Nanobody substitutions against ubiquitin-related modifier 1 homolog

The target was a eukaryotic ubiquitin-related modifier 1 homolog: MSNHLNIIVEFKGGMELLFDNVTKKELSLPVNSGEDGSAPVEWTIKDLINHLKEKHLKERPELFVNDDSIRPGVLILVNDVDWEILGENEYKLADGDKVLFISTLHGG

Starting nanobody, numbered sequentially along the chain: EVQLVESGGGLVQPGRSLTLSCAASGFTEEVSYMGWYRQAPGKQRELVAAIMGGGIDYADSVKGRFTISRDNAKNSIYLQMNSLRPEDTALYYCAAYDDSDERKYWGQGTQVTVSS

Here is the predicted structure of the unmutated complex.
Amino acid sequence: MSNHLNIIVEFKGGMELLFDNVTKKELSLPVNSGEDGSAPVEWTIKDLINHLKEKHLKERPELFVNDDSIRPGVLILVNDVDWEILGENEYKLADGDKVLFISTLHGG
Amino acid sequence: EVQLVESGGGLVQPGRSLTLSCAASGFTEEVSYMGWYRQAPGKQRELVAAIMGGGIDYADSVKGRFTISRDNAKNSIYLQMNSLRPEDTALYYCAAYDDSDERKYWGQGTQVTVSS
């Protein structure tokens, strides 16, 4: 039994510029505690967004998030399905999910 | 009023080709994201292809068979669908993101049916 979720994140439309020009990144996200509650039982899209903001974002956080929520001009697809159909922030990630972040900013 | 109007759907035989068109109107600024989605019976609406400022994205299931293109002068996008298969049968929707009001807009869809 794996105690990690293996997720693929992709960045397009200029979003990769905020992540050191990485367009695709595999993440191994810990689930459940190895001890007293250090890892979450499950990961939502909101948790993933905050994780990316805290651990991988290199610059310009205002172009990725407003506080703890994705910036409105960023589109999110999970396995090619628009997140707004899947429950947005509350979608629970599954092992092997591909999450695509697309910036719609001008000038790009 | 923002409108997206799809056209070009129909009944075609497997292995044949079809071109979908989507005309966008009523946007107050340039549209930086437009795309095609599809919804087959009993399934969720999924991305097929999208054009954005940083390039083009395709779903894995259509790579090499479908080509998205855009005519900025007409504010329109097209989907060239080659080597059609029965599993491509779906209602195909055009979508566009309007930066000015921070909303994604959808057309009403055009039906593509691939059947012998």
């Amino acid at each position: 039994m794996s105690n990690h979720l293996n997720i693929i994140v992709e960045f397009k439309g200029g979003m990769e510029l905020l992540f050191d020009n990485v367009t695709k990144k595999e993440l191994s996200l810990p689930v459940n505690s190895g001890e007293d509650g250090s890892a979450p039982v499950e990961w939502t899209i909101k948790d993933l967004i905050n994780h990316l903001k805290e651990k991988h974002l290199k610059e310009r956080p205002e172009l990725f998030v407003n506080d703890d929520s994705i910036r409105p001009g960023v589109l999110i697809l999970v396995n090619d399905v628009d997140w707004e159909i899947l429950g947005e922030n509350e979608y629970k990630l599954a092992d092997g999910d591909k999450v695509l972040f697309i910036s719609t900013l001008h000038g790009g | 009023e923002v409108q997206l109007v799809e056209s070009g759907g129909g009944l075609v035989q497997p292995g044949r080709s079809l071109t979908l068109s989507c005309a966008a109107s009523g946007f107050t600024e340039e549209v930086s994201y437009m795309g095609w989605y599809r919804q087959a019976p009993g399934k969720q609406r999924e991305l097929v292809a999208a054009i954005m400022g940083g390039g083009i994205d395709y779903a894995d299931s259509v790579k090499g068979r479908f080509t998205i293109s855009r005519d900025n002068a007409k504010n329109s996008i097209y989907l060239q669908m080659n080597s059609l298969r029965p599993e491509d049968t779906a209602l195909y929707y055009c979508a566009a993101y309007d930066d000015s009001d921070e909303r994604k807009y959808w057309g009403q869809g055009t039906q593509v049916t691939v059947s012998s």

All structures and rankings here came from computation, and no affinity was measured.

Design 1 combined Y33->W, G54->Y, Y97->D and K104->R in the nanobody. Y33 had rested on target L75, I102 and T104, while G54 grazed target G13. Y97 had covered target G73, L75 and T104 and hydrogen-bonded to the P72 backbone, and K104 had contacted target L75 and D82. The variant ranked far lower than the start, which remained the working design. It had no reliable pose, perhaps partly because a carboxylate had replaced a ring on a largely nonpolar surface.

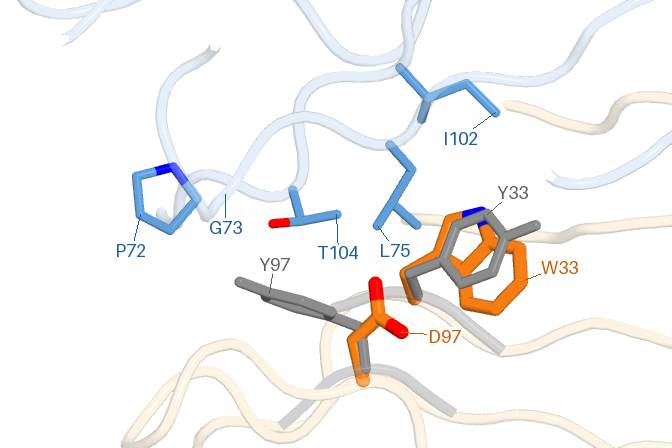
Y97->D and Y33->W are overlaid on the earlier pose near target P72, L75 and I102, with old side chains gray, new ones orange and target residues blue. These views use one predicted model apiece and draw its polar contacts as dashes; the text goes by what most predictions agree on, which may be fewer bonds.

Design 2 made the single CDR3 substitution K104->Q. The lysine had lain against target L75 and formed a salt bridge with target D82. The change was predicted to be very harmful and was dropped. No convincing complex emerged, which suggested that a neutral amide could not stand in for the positive charge.

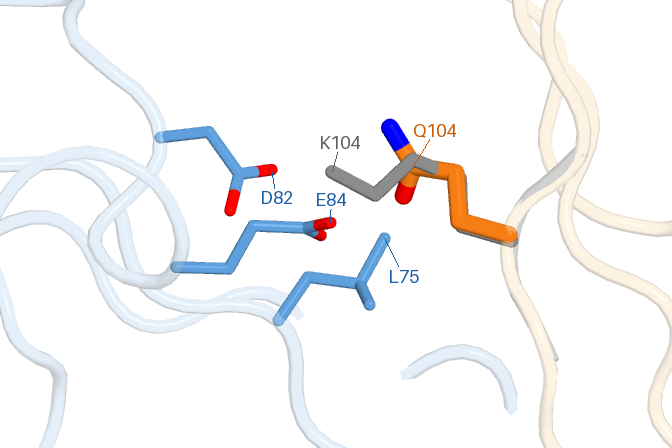
K104->Q is placed on the earlier pose beside target L75, D82 and E84.

Design 3 carried G53->R, Y97->S, D99->S and K104->G. G53 had lacked a steady partner, but Y97 and K104 had both touched target L75, and D99 had hydrogen-bonded to target T104 and H106. The set was computed to be highly unfavorable and was discarded. Its placement was uncertain, plausibly because shortening three CDR3 side chains removed much of that loop's binding surface.

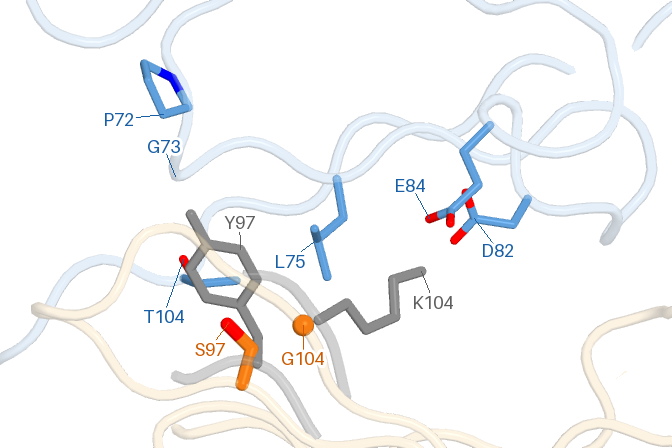
Y97->S and K104->G are superimposed on the earlier pose near target P72, L75 and D82.

Design 4 introduced D57->K in CDR2, where the aspartate had formed a salt bridge with target K12. This was expected to reduce affinity sharply, and the aspartate stayed. There was no dependable pose to inspect, but repulsion between the new lysine and target K12 was a likely cause.

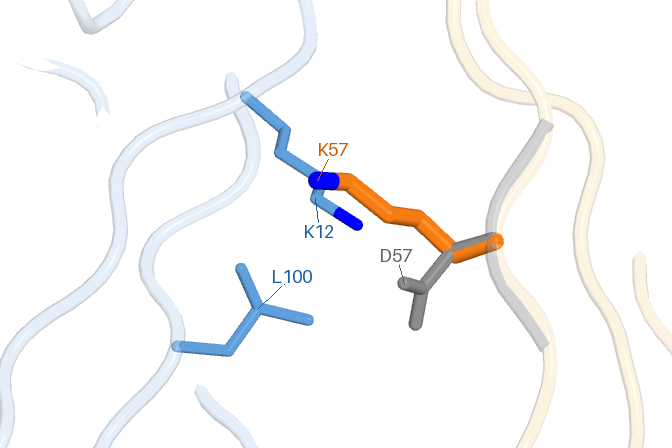
D57->K is laid onto the earlier pose next to target K12 and L100.

Design 5 tried A59->K, also in CDR2, where the alanine had only brushed target D80. It ranked higher and became the working design. The lysine reached D80 to form a salt bridge, the probable source of the gain. Nanobody E46 also settled against that aspartate, while nanobody D99 stopped packing against target H106.

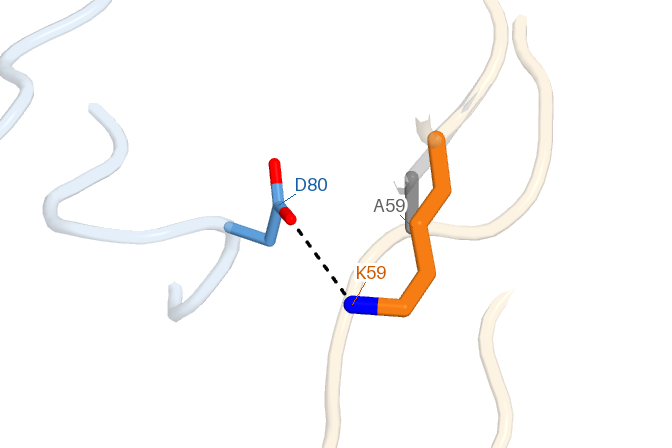
A59->K is shown with target D80.

Design 6 brought together S32->H, M52->D, Y97->W and E102->V. S32 had hydrogen-bonded to the backbone of target T104, M52 had lain across target K12, G13 and I102, and Y97 and E102 had both met target P72. It ranked far below the working design and was set aside. No clear binding mode remained. Crowding by the larger rings, or a charge beside target I102, could have been responsible.

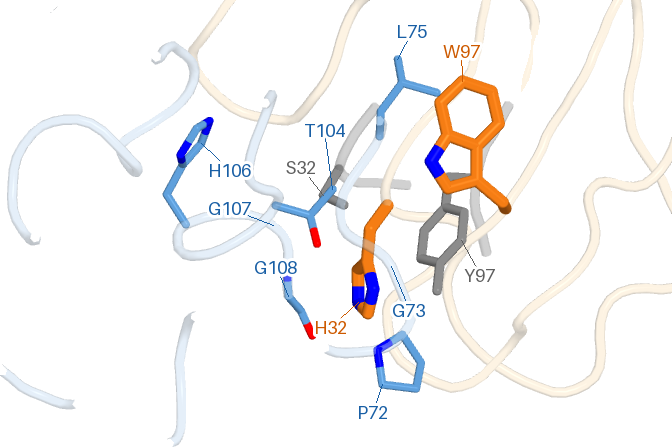
Y97->W and S32->H appear with target P72, L75, T104 and H106.

Design 7 applied K104->H to the lysine that paired with target D82. The substitution was computed to be strongly unfavorable and was not kept. The complex could not be modelled with confidence. Histidine is shorter than lysine and mostly uncharged at neutral pH, so it probably gave up the salt bridge, much as glutamine would.

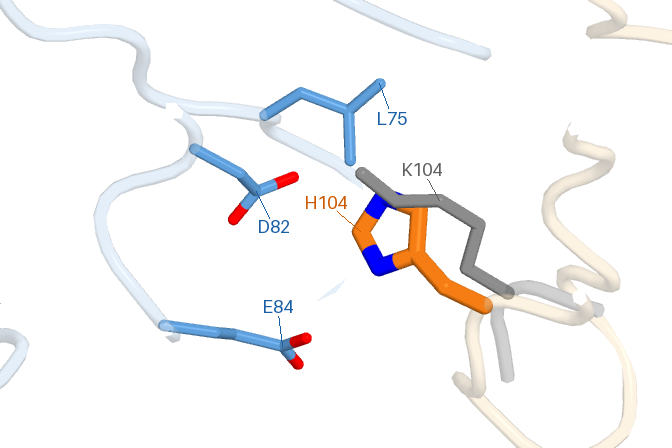
K104->H is shown near target L75, D82 and E84.

Design 8 made S32->T in CDR1. The serine had hydrogen-bonded to the backbone of target T104 and leaned on target H106. Threonine was predicted to be helpful and joined K59 in the working design. It made the same contacts, so these did not explain the gain.

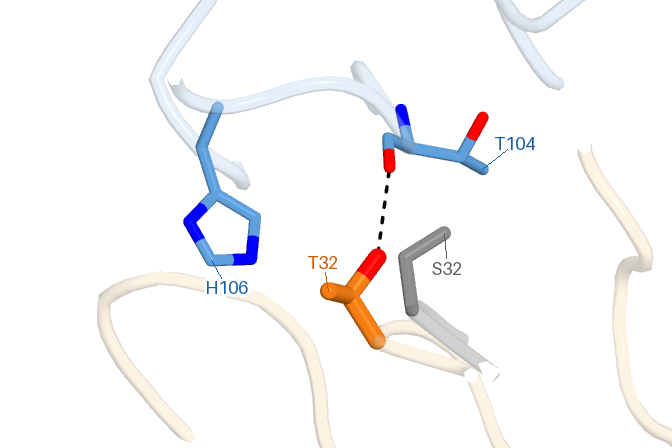
S32->T is drawn beside target T104 and H106.

Design 9 combined Y33->T, G53->L, D57->W and Y97->A. Both tyrosines had covered target L75 and T104, G53 had skimmed target G13 and G14, and D57 had paired with target K12. The combination was expected to reduce affinity greatly and was rejected. It yielded no trustworthy pose, possibly because both rings over target L75 were removed at once.

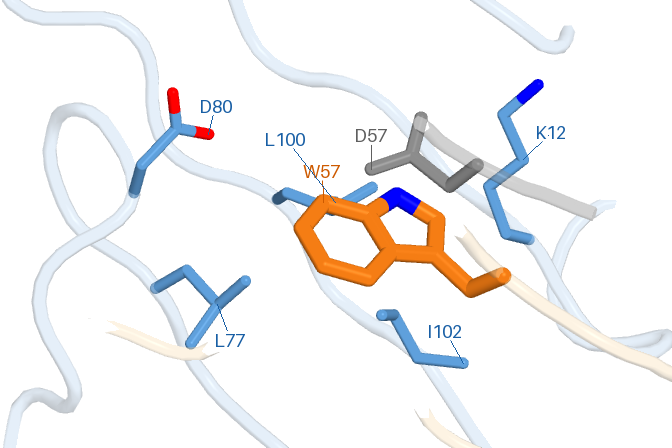
D57->W is shown among target K12, L77, D80, L100 and I102.

Design 10 contained M52->F, G53->Y, E102->V and K104->E. M52 and G53 had sat by target G13, E102 on target P72, and K104 against target L75 and D82. It ranked much lower, leaving the working design unchanged. Its binding geometry was unresolved. A glutamate facing target D82 was the obvious suspect, although the added bulk in CDR2 may also have mattered.

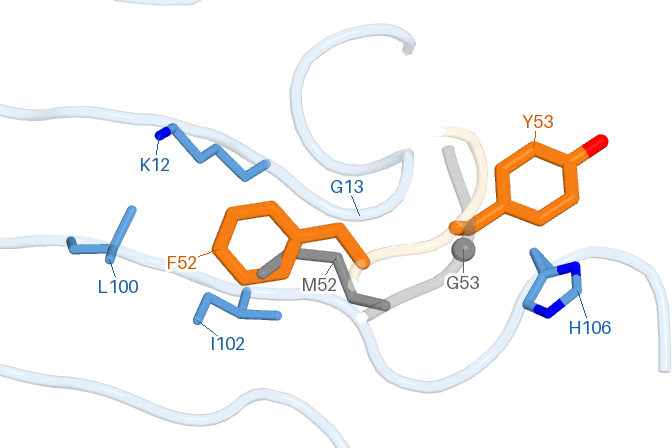
M52->F and G53->Y are overlaid on the earlier pose near target K12, G13 and I102.

Design 11 made D57->R, K59->D and Y97->F. D57 and K59 had formed salt bridges with target K12 and D80, respectively, and Y97 had rested on target G73, L75 and T104. Predicted to be severely harmful, the set was abandoned. No pose was reliable, but both charge reversals would be expected to bring like charges together. The cost of losing the tyrosine hydroxyl could not be separated from theirs.

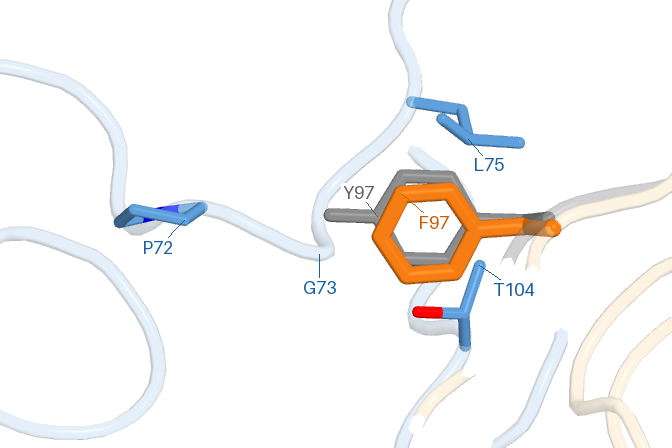
Y97->F is placed on the earlier pose with target P72, G73, L75 and T104.

Design 12 tested Y33->F, D99->N and K104->E. Y33 had touched target L75, I102 and T104, D99 had met target T104 and L105, and K104 had paired with target D82. The result was computed to be very unfavorable and was not carried forward. No credible complex was obtained. The charge reversal seemed the likeliest cause, since even neutral replacements of that lysine had fared badly on their own.

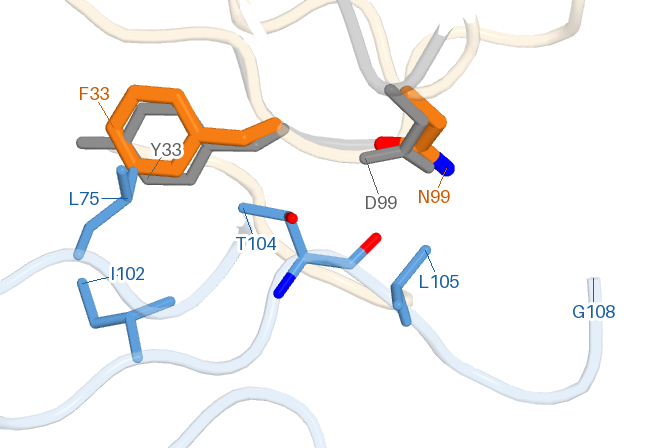
Y33->F and D99->N are laid onto the earlier pose near target L75, I102, T104 and L105.

Design 13 combined T32->S, Y33->F, I56->T and D57->Y. T32 had contacted target T104 and H106, and Y33 the target patch around L75. I56 had no steady partner, while D57 had its salt bridge to target K12. Together the substitutions were expected to enhance affinity, and all four entered the working design.

S32 and F33 preserved the earlier contacts, and T56 just reached target K12. Y57 gave up the salt bridge but hydrogen-bonded to target D80 and K98 and lay against target L100. Framework Y37 also gained packing and a hydrogen bond with target D82. A ring tipped with a hydroxyl may have suited the mixed nonpolar and charged surface facing position 57, though no variant isolated its contribution.

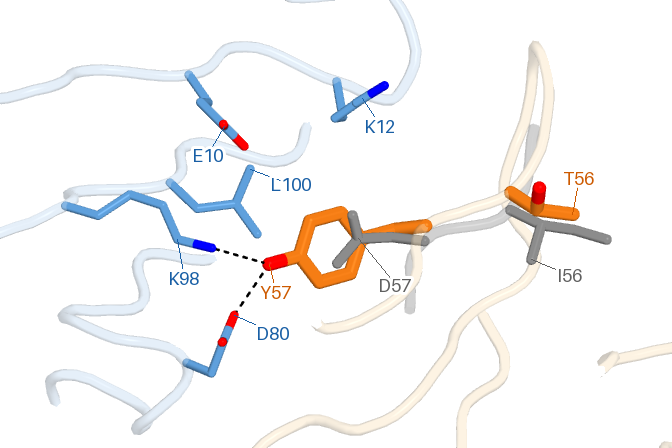
D57->Y and I56->T appear with target K12, D80, K98 and L100.

Design 14 carried F33->M, G53->A and Y57->V. F33 had covered target L75, I102 and T104, G53 had grazed target G13 and G14, and Y57 had engaged target D80, K98 and L100. It ranked lower and was not adopted. M33 no longer reached target I102, and V57 touched target K12 and I102 without replacing the tyrosine's hydrogen bonds. Nanobody Y37, Y97 and D99 also lost contacts. These losses apparently outweighed a new salt bridge from nanobody D60 to target K98.

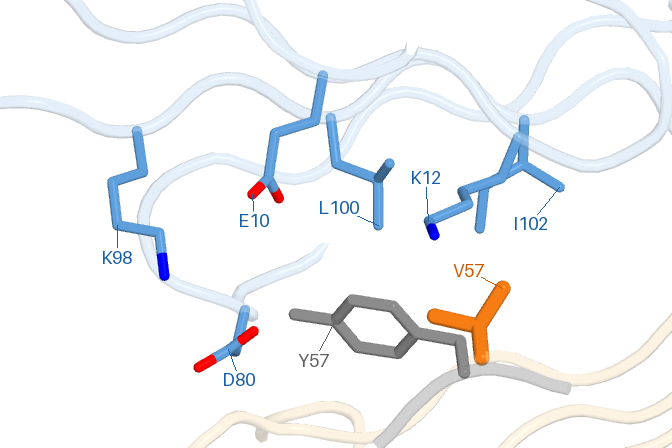
Y57->V is shown with target K12, D80, K98, L100 and I102.

Design 15 introduced E30->Y, Y57->W and Y97->Q. E30 had lightly touched target H106, Y57 had hydrogen-bonded to target D80 and K98, and Y97 had lain over target G73, L75 and T104. The set was predicted to be very harmful and was dropped. The nanobody shifted on the target, and neither Y30 nor Q97 held a steady contact. W57 spread over target K12, L77, D80, L100 and I102, but this broader packing seemingly could not make up for the missing hydrogen bonds and CDR3 ring.

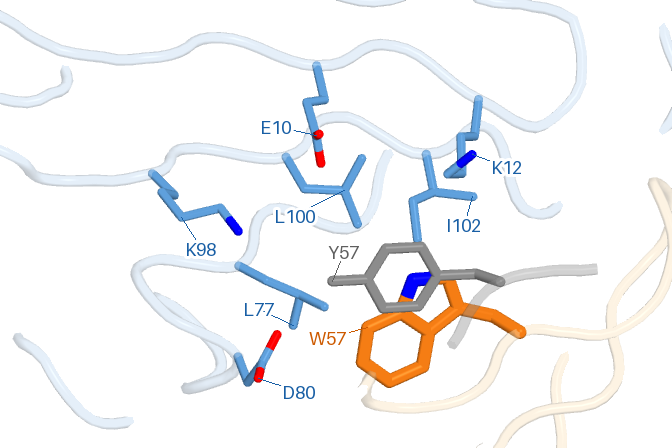
Y57->W is drawn among target K12, L77, D80, K98, L100 and I102.

Design 16 made S32->G, K59->A and D99->N. S32 had hydrogen-bonded to the backbone of target T104 and touched target H106, K59 had paired with target D80, and D99 had hydrogen-bonded to target T104. The combination was computed to be favorable and became the working design.

G32 and A59 kept only glancing contacts. N99, however, added a hydrogen bond to the backbone of target T104 and nestled against that residue and target L105. Unlike a carboxylate, an amide can donate hydrogen bonds, which may have offset the losses at nanobody positions 32 and 59. The three effects were not separated.

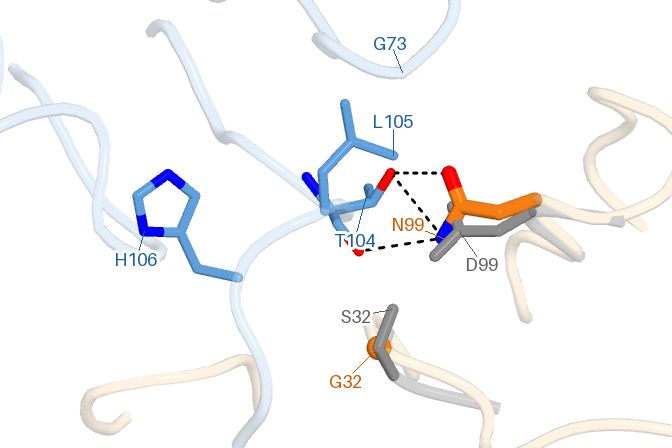
D99->N and S32->G appear beside target T104, L105 and H106.

Design 16 was the best overall and ranked far higher than the start, with a confidently predicted interface. Its net substitutions were S32->G, Y33->F, I56->T, D57->Y and D99->N.

Its sequence was: EVQLVESGGGLVQPGRSLTLSCAASGFTEEVGFMGWYRQAPGKQRELVAAIMGGGTYYADSVKGRFTISRDNAKNSIYLQMNSLRPEDTALYYCAAYDNSDERKYWGQGTQVTVSS

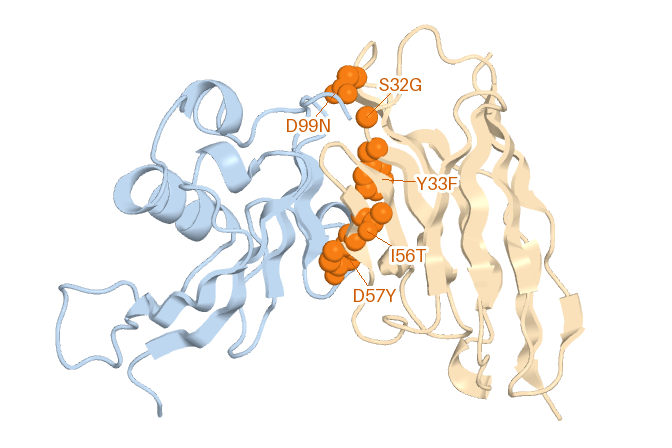
The whole final complex is shown with the target pale blue, the nanobody pale orange and the side chains that differ from the start as orange spheres.

Overall, the predictions favored nonpolar cover for the target's strand residues L75 and I102, supplied by aromatic rings at nanobody positions 33 and 97 and by M52. They favored a lysine at nanobody position 104, opposite target D82. The best combination also placed a tyrosine at 57, bonding to target D80 and K98, and an asparagine at 99, bonding to target T104. The framework took part as well, with Y37 meeting target D82 and L47 meeting target L77 and the D80 backbone. Small residues were tolerated at nanobody position 32, and a lysine at 59 was helpful alone but dispensable in combination.

The clearest changes to avoid were removing the positive charge at nanobody position 104 and placing one at 57, beside target K12. Every design that replaced nanobody Y97 or enlarged G53 also ranked lower, although those substitutions were only ever tried alongside others.